Substitutions in a nanobody against a Bacteroidales helix-turn-helix regulator

A surface that mixes positive charge, negative charge and nonpolar side chains is a demanding one to bind, because a partner has to cover the nonpolar parts without stranding a charged group away from water. The mostly helical site studied here, on a helix-turn-helix transcriptional regulator from Bacteroidales, poses that problem to a nanobody (VHH). All structures and binding effects below are predicted by computation, and none is measured in a laboratory.

Target sequence: MVNSNMLLARIKQLREELNVQQRQMADAIGVDAPMYSRIERGIRPFRDEYIKPMAKILKVDENELRSLWTADKIINVTKDESDSVAQRALHLAKSEIKTNLD

Starting nanobody: AVQLQASGGGFVQPGGSLRLSCAASGFTSGPYRDGWFRQAPGKEREFVSAIETVFPRTYYADSVKGRFTISRDNSKNTVYLQMNSLRAEDTATYYCARGRLFNGYRVTDPAGYAVWGQGTQVTVSS

Computed backbone of the complex, before any changes:
């Protein structure tokens, strides 16, 4: 079973592009370097409180990271469904989100 | 399958400007980057600029920062490279390319771009 992990892939990509060390990320979110490594590899849970300090050091909008994390959660919820059920559910959800924003 | 078509090259004097266009046709699923690369005779293909979808982060090679601006018109599925203050060393064939956003490659690495357009020639000379 494959978990969607766009958030962690993006975090790693941005860290490497900016030449930020894992220790610097660990310091920013208040964990030690081994713990950060496990978080970035998806072995330990990502937490909401990591978003703001990570977005700051990675020079991205918090909402970019939050959007990726939310997209991961949505995709992971659908992984045990058929493609047709997942597609219909996503269509319905997208329609409801647009209505609330209007 | 997506296809890319680069255009807008030409001959220009130093200090002049050109705007390159990269028109995409077809579909690309998921988030992606569109990038510009250039290659002068006898040199390796080098990164110029890129723009991401969804979160429109832009990237520029140091040699072009402040002179080139990348932008996207989603209604036309087209990426533009506005090139100002052109110099002789900007002479090259310019290629546009598209790659998946989450593919593990640096934005500057051509290996991260799976689809390439045909080149358009830019010549900067007196």
């Amino acid at each position: 079973m494959v978990n969607s992990n766009m958030l962690l892939a993006r975090i790693k990509q941005l860290r490497e592009e900016l030449n930020v060390q894992q220790r610097q990320m660990a310091d920013a979110i208040g964990v030690d370097a081994p713990m950060y490594s496990r978080i970035e590899r998806g072995i330990r849970p990502f937490r909401d409180e990591y978003i703001k300090p990570m977005a700051k050091i990675l020079k991205v909008d918090e909402n970019e990271l939050r959007s990726l994390w939310t997209a991961d959660k949505i995709i992971n919820v659908t992984k045990d469904e058929s493609d047709s059920v997942a597609q219909r559910a996503l269509h319905l959800a997208k329609s409801e989100i647009k209505t609330n924003l209007d | 399958a997506v296809q890319l078509q680069a255009s807008g090259g030409g001959f220009v004097q130093p200090g002049g400007s050109l705007r390159l266009s990269c028109a995409a046709s077809g579909f690309t699923s998921g988030p992606y980057r569109d990038g510009w690369f250039r290659q002068a005779p006898g040199k390796e293909r080098e990164f110029v600029s890129a723009i991401e979808t969804v979160f429109p982060r832009t990237y520029y090679a140091d040699s072009v920062k402040g002179r080139f601006t990348i932008s996207r018109d989603n209604s036309k599925n087209t990426v533009y490279l506005q090139m100002n203050s052109l110099r002789a060393e900007d002479t090259a064939t310019y290629y546009c390319a598209r790659g998946r956003l989450f593919n593990g490659y640096r934005v500057t690495d051509p290996a991260g771009y799976a689809v390439w357009g045909q080149g358009t020639q830019v010549t900067v000379s007196s």

Residues are numbered sequentially along each chain, without an antibody numbering scheme. Each trial makes substitutions in the parent, the best nanobody so far, and is ranked against it.

Trial 1 makes Y105L in CDR3 and ranks about level with the parent. Tyrosine and leucine both only graze target Q13 and E17, so the ring and its hydroxyl seem to add little here. The parent stays.

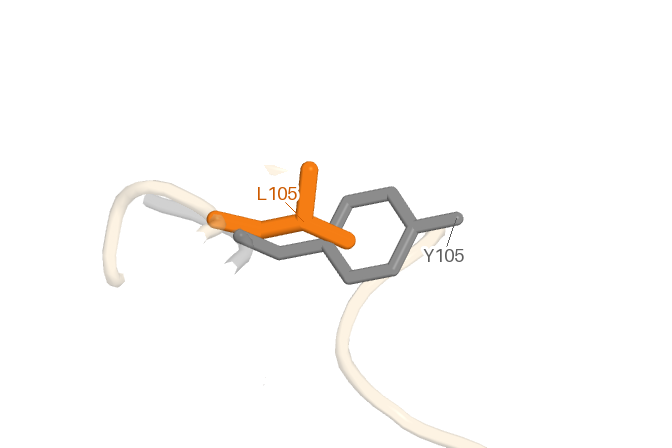
Close-up of Y105L, with the old side chain gray and the new one orange; target residues, blue in the close-ups, are too distant to be drawn here. The close-ups each come from a single predicted structure, whose polar contacts are dashed; the description keeps to bonds found in a majority of the models.

In trial 2, N103Q leaves the ranking essentially unchanged. The CDR3 amide gains a methylene, but neither version holds a steady contact with the target. The substitution is not kept.

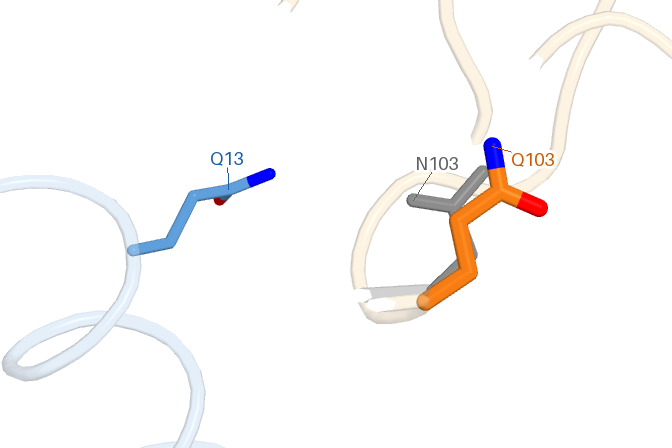
N103Q, shown with target Q13.

Trial 3, E52W in CDR2, ranks far lower. In the parent, binder E52 forms a salt bridge with target R10, while the variant has no reliably predicted pose. Tryptophan removes the negative charge and adds a bulky ring, and either change could be responsible.

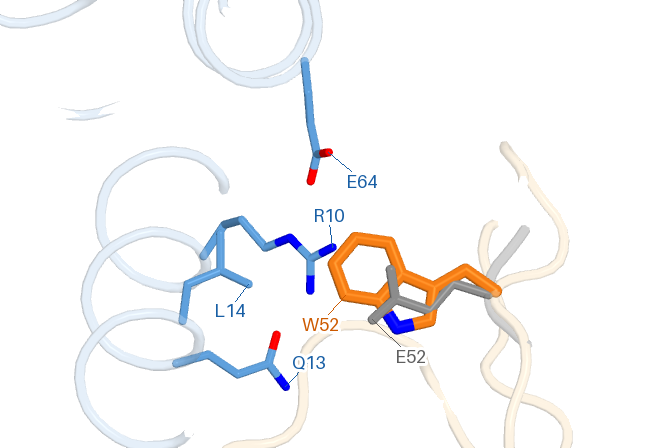
E52W laid onto the parent's pose, with target R10, Q13, L14 and E64.

Trial 4 combines E52S with L101V in CDR3, and the pair ranks far below the parent. The nanobody cannot be placed with confidence. Serine cannot replace the salt bridge to target R10, and branched valine might disturb the backbone hydrogen bond from binder L101 to target Q13. The effects are not separated, though poor results with both a large and a small neutral residue at 52 suggest that the charge matters.

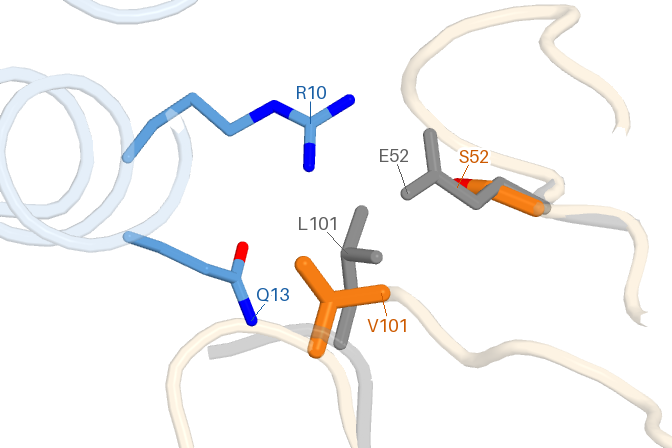
E52S and L101V laid onto the parent's pose, with target R10 and Q13.

With R57S in CDR2, trial 5 ranks lower. Binder R57 lies near the like charge of target R10, but it also rests against target L14 and hydrogen-bonds to the backbone of target K59. The serine variant has no dependable pose. The reach of arginine is probably worth more than any repulsion it brings.

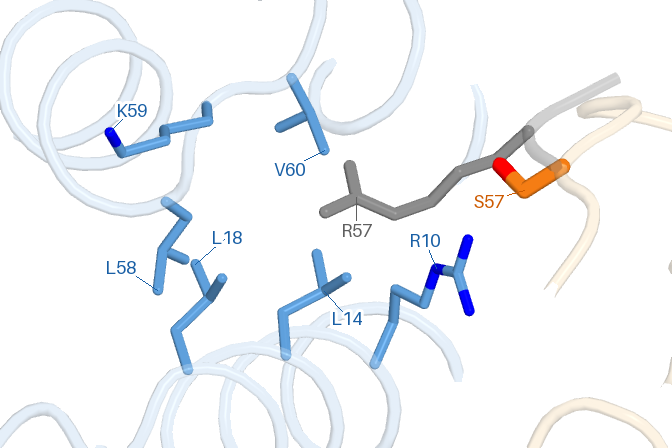
R57S, with target R10, L14, L18, L58, K59 and V60.

Trial 6 makes F55N and R57Y, both in CDR2, and ranks far lower. The parent's F55 ring lies against target E64, S67 and L68. Asparagine offers much less nonpolar surface, and tyrosine lacks the flexibility and charge of R57. The variant's pose is uncertain, and the cost cannot be assigned to either substitution.

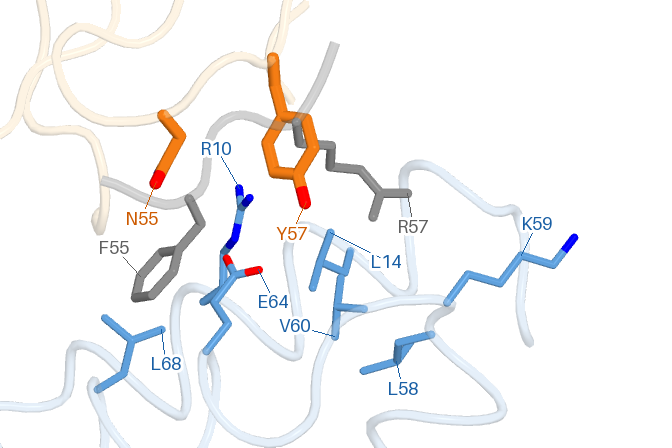
F55N and R57Y, with target residues including R10, L14, K59, E64 and L68.

E52D and N103V together rank lower in trial 7, and no clear pose emerges. Aspartate keeps the charge but is a methylene shorter, so it may reach target R10 less well. Binder N103 has no steady contact to lose, although valine could still alter its loop. The starting design remains the parent.

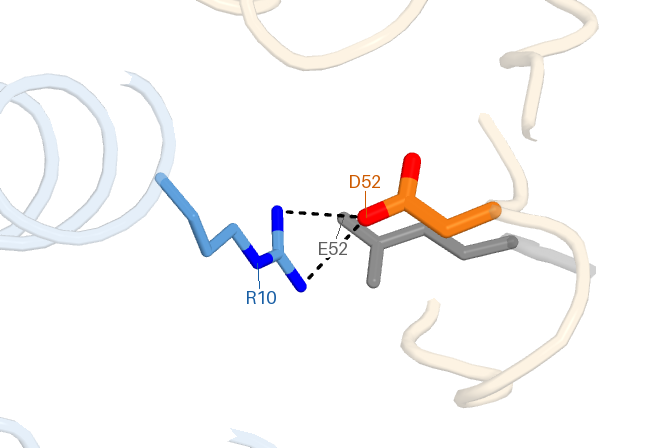
E52D, shown with target R10.

Trial 8 pairs P31N in CDR1 with T108S in CDR3 and ranks higher. Neither old residue touches the target consistently, whereas N31 brushes target M6 and S108 brushes target E17. The backbone of binder G104 gains a hydrogen bond to target K12, while binder L101 loses its bond to target Q13 and binder F55 leaves target S67. Such light new contacts suggest a small resettling of the loops, perhaps helped by removing a rigid proline. Both substitutions are carried forward.

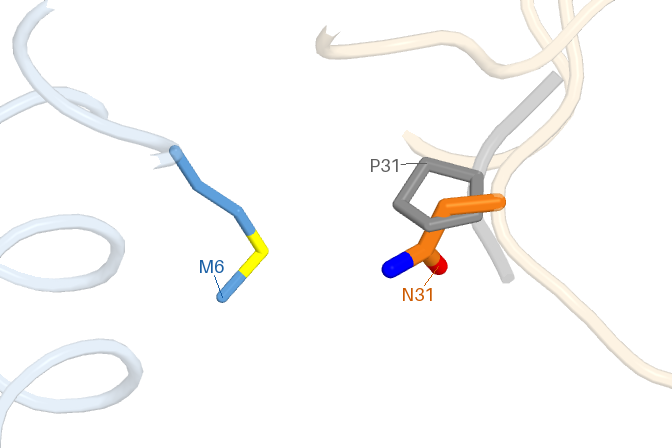
P31N, shown with target M6.

In trial 9, Y59G in CDR2 ranks far below the new parent. Binder Y59 hydrogen-bonds to target Q13 and lies against target E17, and glycine does neither. A new hydrogen bond from binder R33 to target Q13 evidently does not compensate. Glycine may also loosen the backbone that supports CDR2.

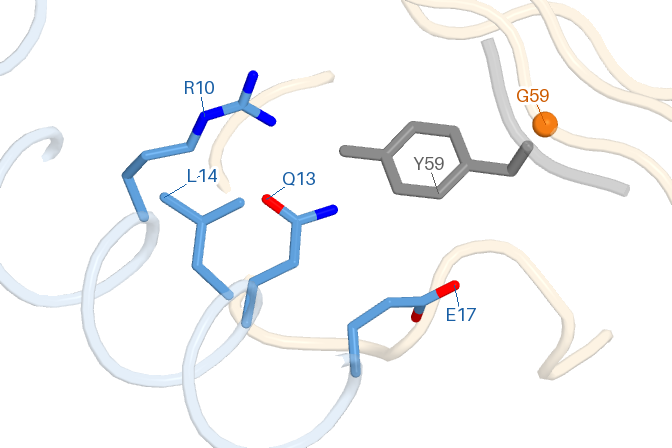
Y59G, with target R10, Q13, L14 and E17.

Trial 10 introduces F102D and Y105Q in CDR3 and ranks far lower. Binder F102 sits against target M6, R10 and L68, while aspartate only skims M6, A9 and Q13. Position 105 grazes target Q13 either way. Among other shifts, binder F55 loses target L68 and binder E52 comes near the like charge of target E64. A carboxylate on a largely nonpolar patch is the likelier cause, though it is not tested alone.

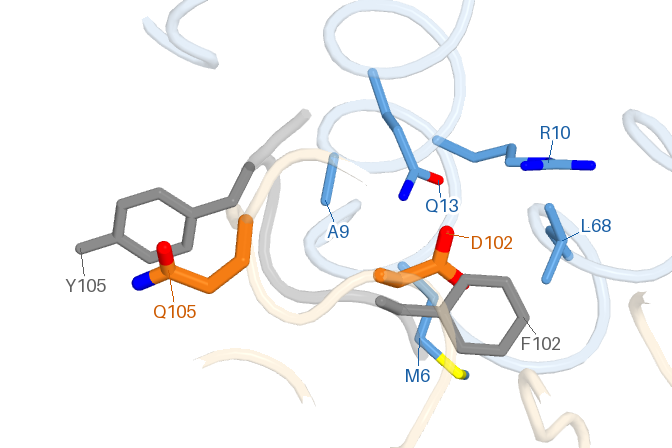
F102D and Y105Q, with target M6, A9, R10, Q13 and L68.

N31L ranks higher in trial 11 and is carried forward. Leucine, like asparagine, makes only glancing contact with target M6. Elsewhere, binder R57 and L101 regain their hydrogen bonds to target K59 and Q13, and binder R33 no longer sits near the like charge of target R10. Binder F102 trades target L68 for A9, and binder G104 loses its bond to target K12. Any benefit therefore appears indirect.

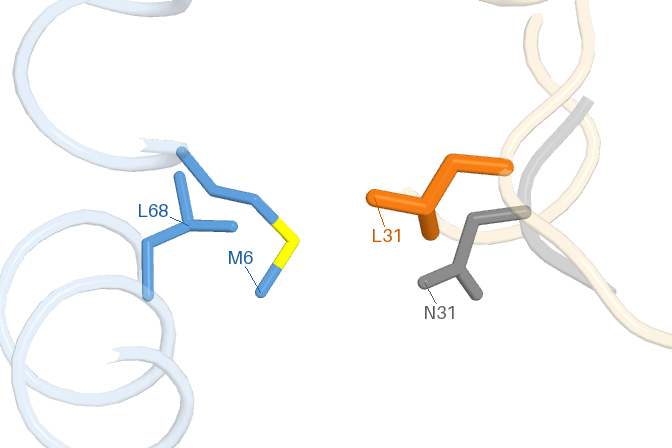
N31L, with target M6 and L68.

Trial 12, L101P with V107Y in CDR3, ranks far lower. Both parent residues hydrogen-bond through their backbones, L101 to target Q13 and V107 to target E17. Both bonds disappear, although tyrosine still lies against E17. Binder R106 also loses its hydrogen bonds to target E16 and N19. Proline has no backbone NH and tyrosine is much larger than valine, so either could pull this stretch of loop out of position.

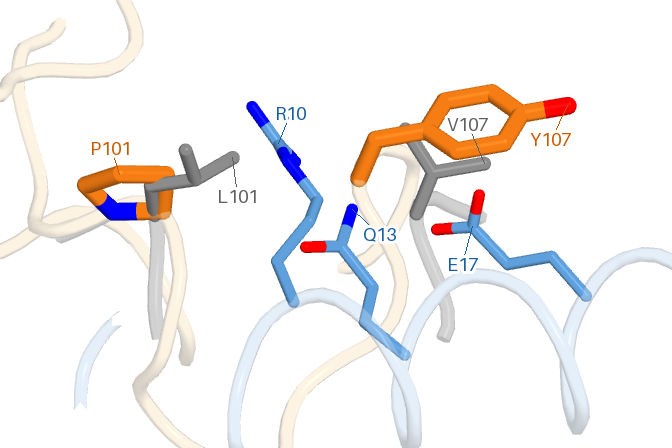
L101P and V107Y, with target R10, Q13 and E17.

Trial 13 makes F55Y and R57Q, which rank far below the parent. There, F55 covers target E64 and L68, and R57 reaches target L14 and the K59 backbone. The variant has no trustworthy pose. An added hydroxyl may fit poorly at 55, and glutamine is shorter than arginine and uncharged, but their shares of the loss are unknown.

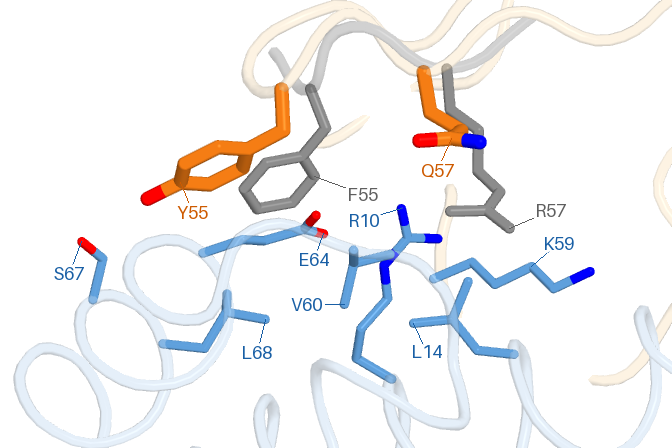
F55Y and R57Q, with target residues including L14, K59, E64 and L68.

In trial 14, L31N and Y105L rank higher, and this variant becomes the parent. Both positions stay peripheral, with N31 grazing target M6 and the light contact at 105 moving from target E17 to Q13. Binder R57 exchanges target L14 and K59 for a salt bridge with E64, binder Y59 bonds to target Q13 as binder L101 lets go, and binder F102 regains target L68. The design differs from that of trial 8 only by Y105L, which made no clear difference in trial 1. Its effect may depend on the surrounding sequence, or may partly reflect variation between predictions.

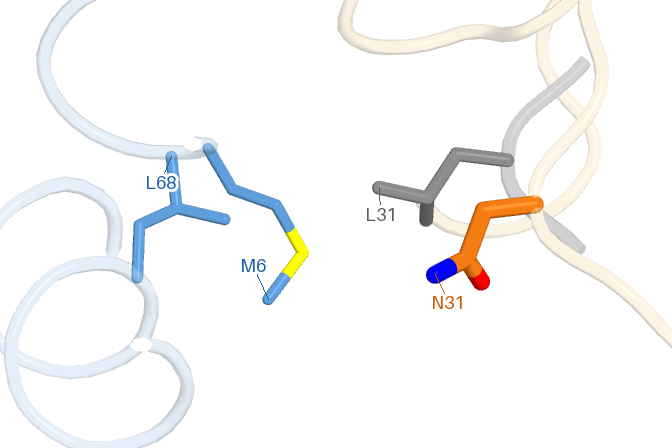
L31N, with target M6 and L68.

Trial 15 puts R57K in CDR2 and R106L in CDR3, and the result ranks lower. Lysine keeps the positive charge but loses the salt bridge to target E64, only brushing R10 and L14. Leucine still lies against target E16 and E17, but cannot make arginine's hydrogen bonds to the E16 backbone and N19. Either missing guanidinium group could explain the drop.

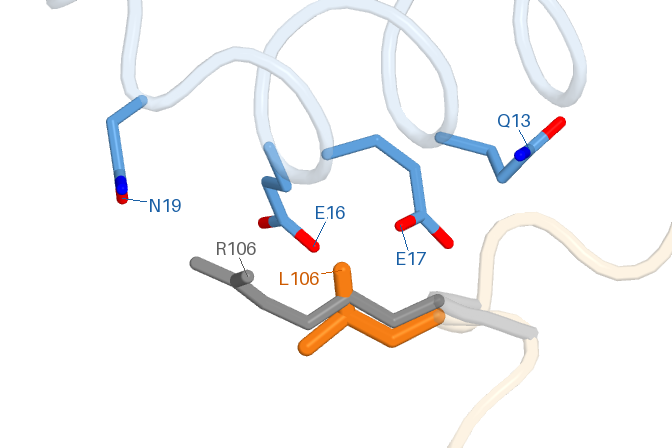
R106L, with target Q13, E16, E17 and N19.

With Y59T and F102W, trial 16 ranks about even with the parent, which is retained. Threonine loses the hydrogen bond to target Q13, which binder E52 takes up. Tryptophan keeps target M6 and L68 and adds R10, and binder R57 moves its salt bridge from target E64 to E17. A gain may offset a loss, or both substitutions may be tolerated, in which case the cost of Y59G could owe more to glycine itself.

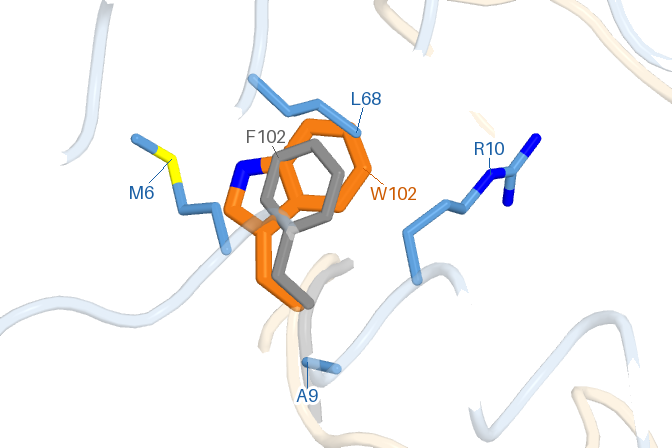
F102W, with target M6, A9, R10 and L68.

The best design overall comes from trial 14 and carries P31N, Y105L and T108S. It ranks far higher than the start, and its interface is predicted with moderate confidence.

Final nanobody: AVQLQASGGGFVQPGGSLRLSCAASGFTSGNYRDGWFRQAPGKEREFVSAIETVFPRTYYADSVKGRFTISRDNSKNTVYLQMNSLRAEDTATYYCARGRLFNGLRVSDPAGYAVWGQGTQVTVSS

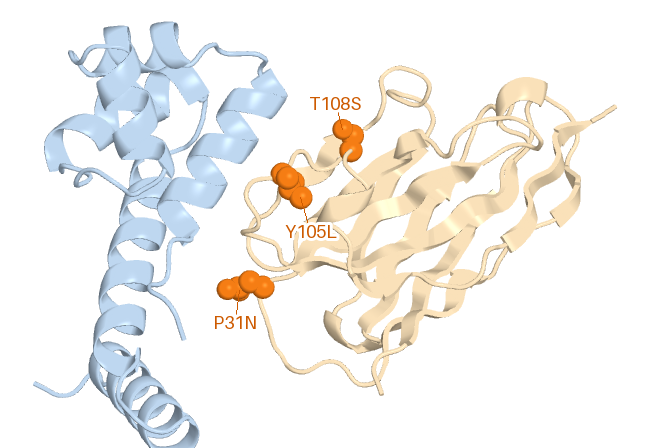
The final complex, with the target pale blue, the binder pale orange and the side chains that differ from the start as orange spheres.

Against this target, the predictions favor an interface carried by CDR2 and CDR3. In CDR2, they favor glutamate at 52 to pair with target R10, phenylalanine at 55 against target E64 and L68, and arginine at 57, whose long side chain can reach target E64. Tyrosine at 59 hydrogen-bonds to target Q13, although threonine is tolerated alongside F102W. In CDR3, they favor a large aromatic at 102 over target M6 and L68, arginine at 106 to hydrogen-bond with target E16 and N19, and a loop shape that presents the backbones of G104 and V107 to target K12 and E17. The preferences at 55, 102, 106 and 107 rest on paired substitutions and are less certain.

The predictions disfavor variants that neutralize or shorten binder E52, replace the contacting arginines, or put glycine at 59, a carboxylate at 102, or proline at 101 together with a bulky residue at 107. The predicted gains come from substitutions at the rim, among binder positions 31, 105 and 108, with the central side chains left in place.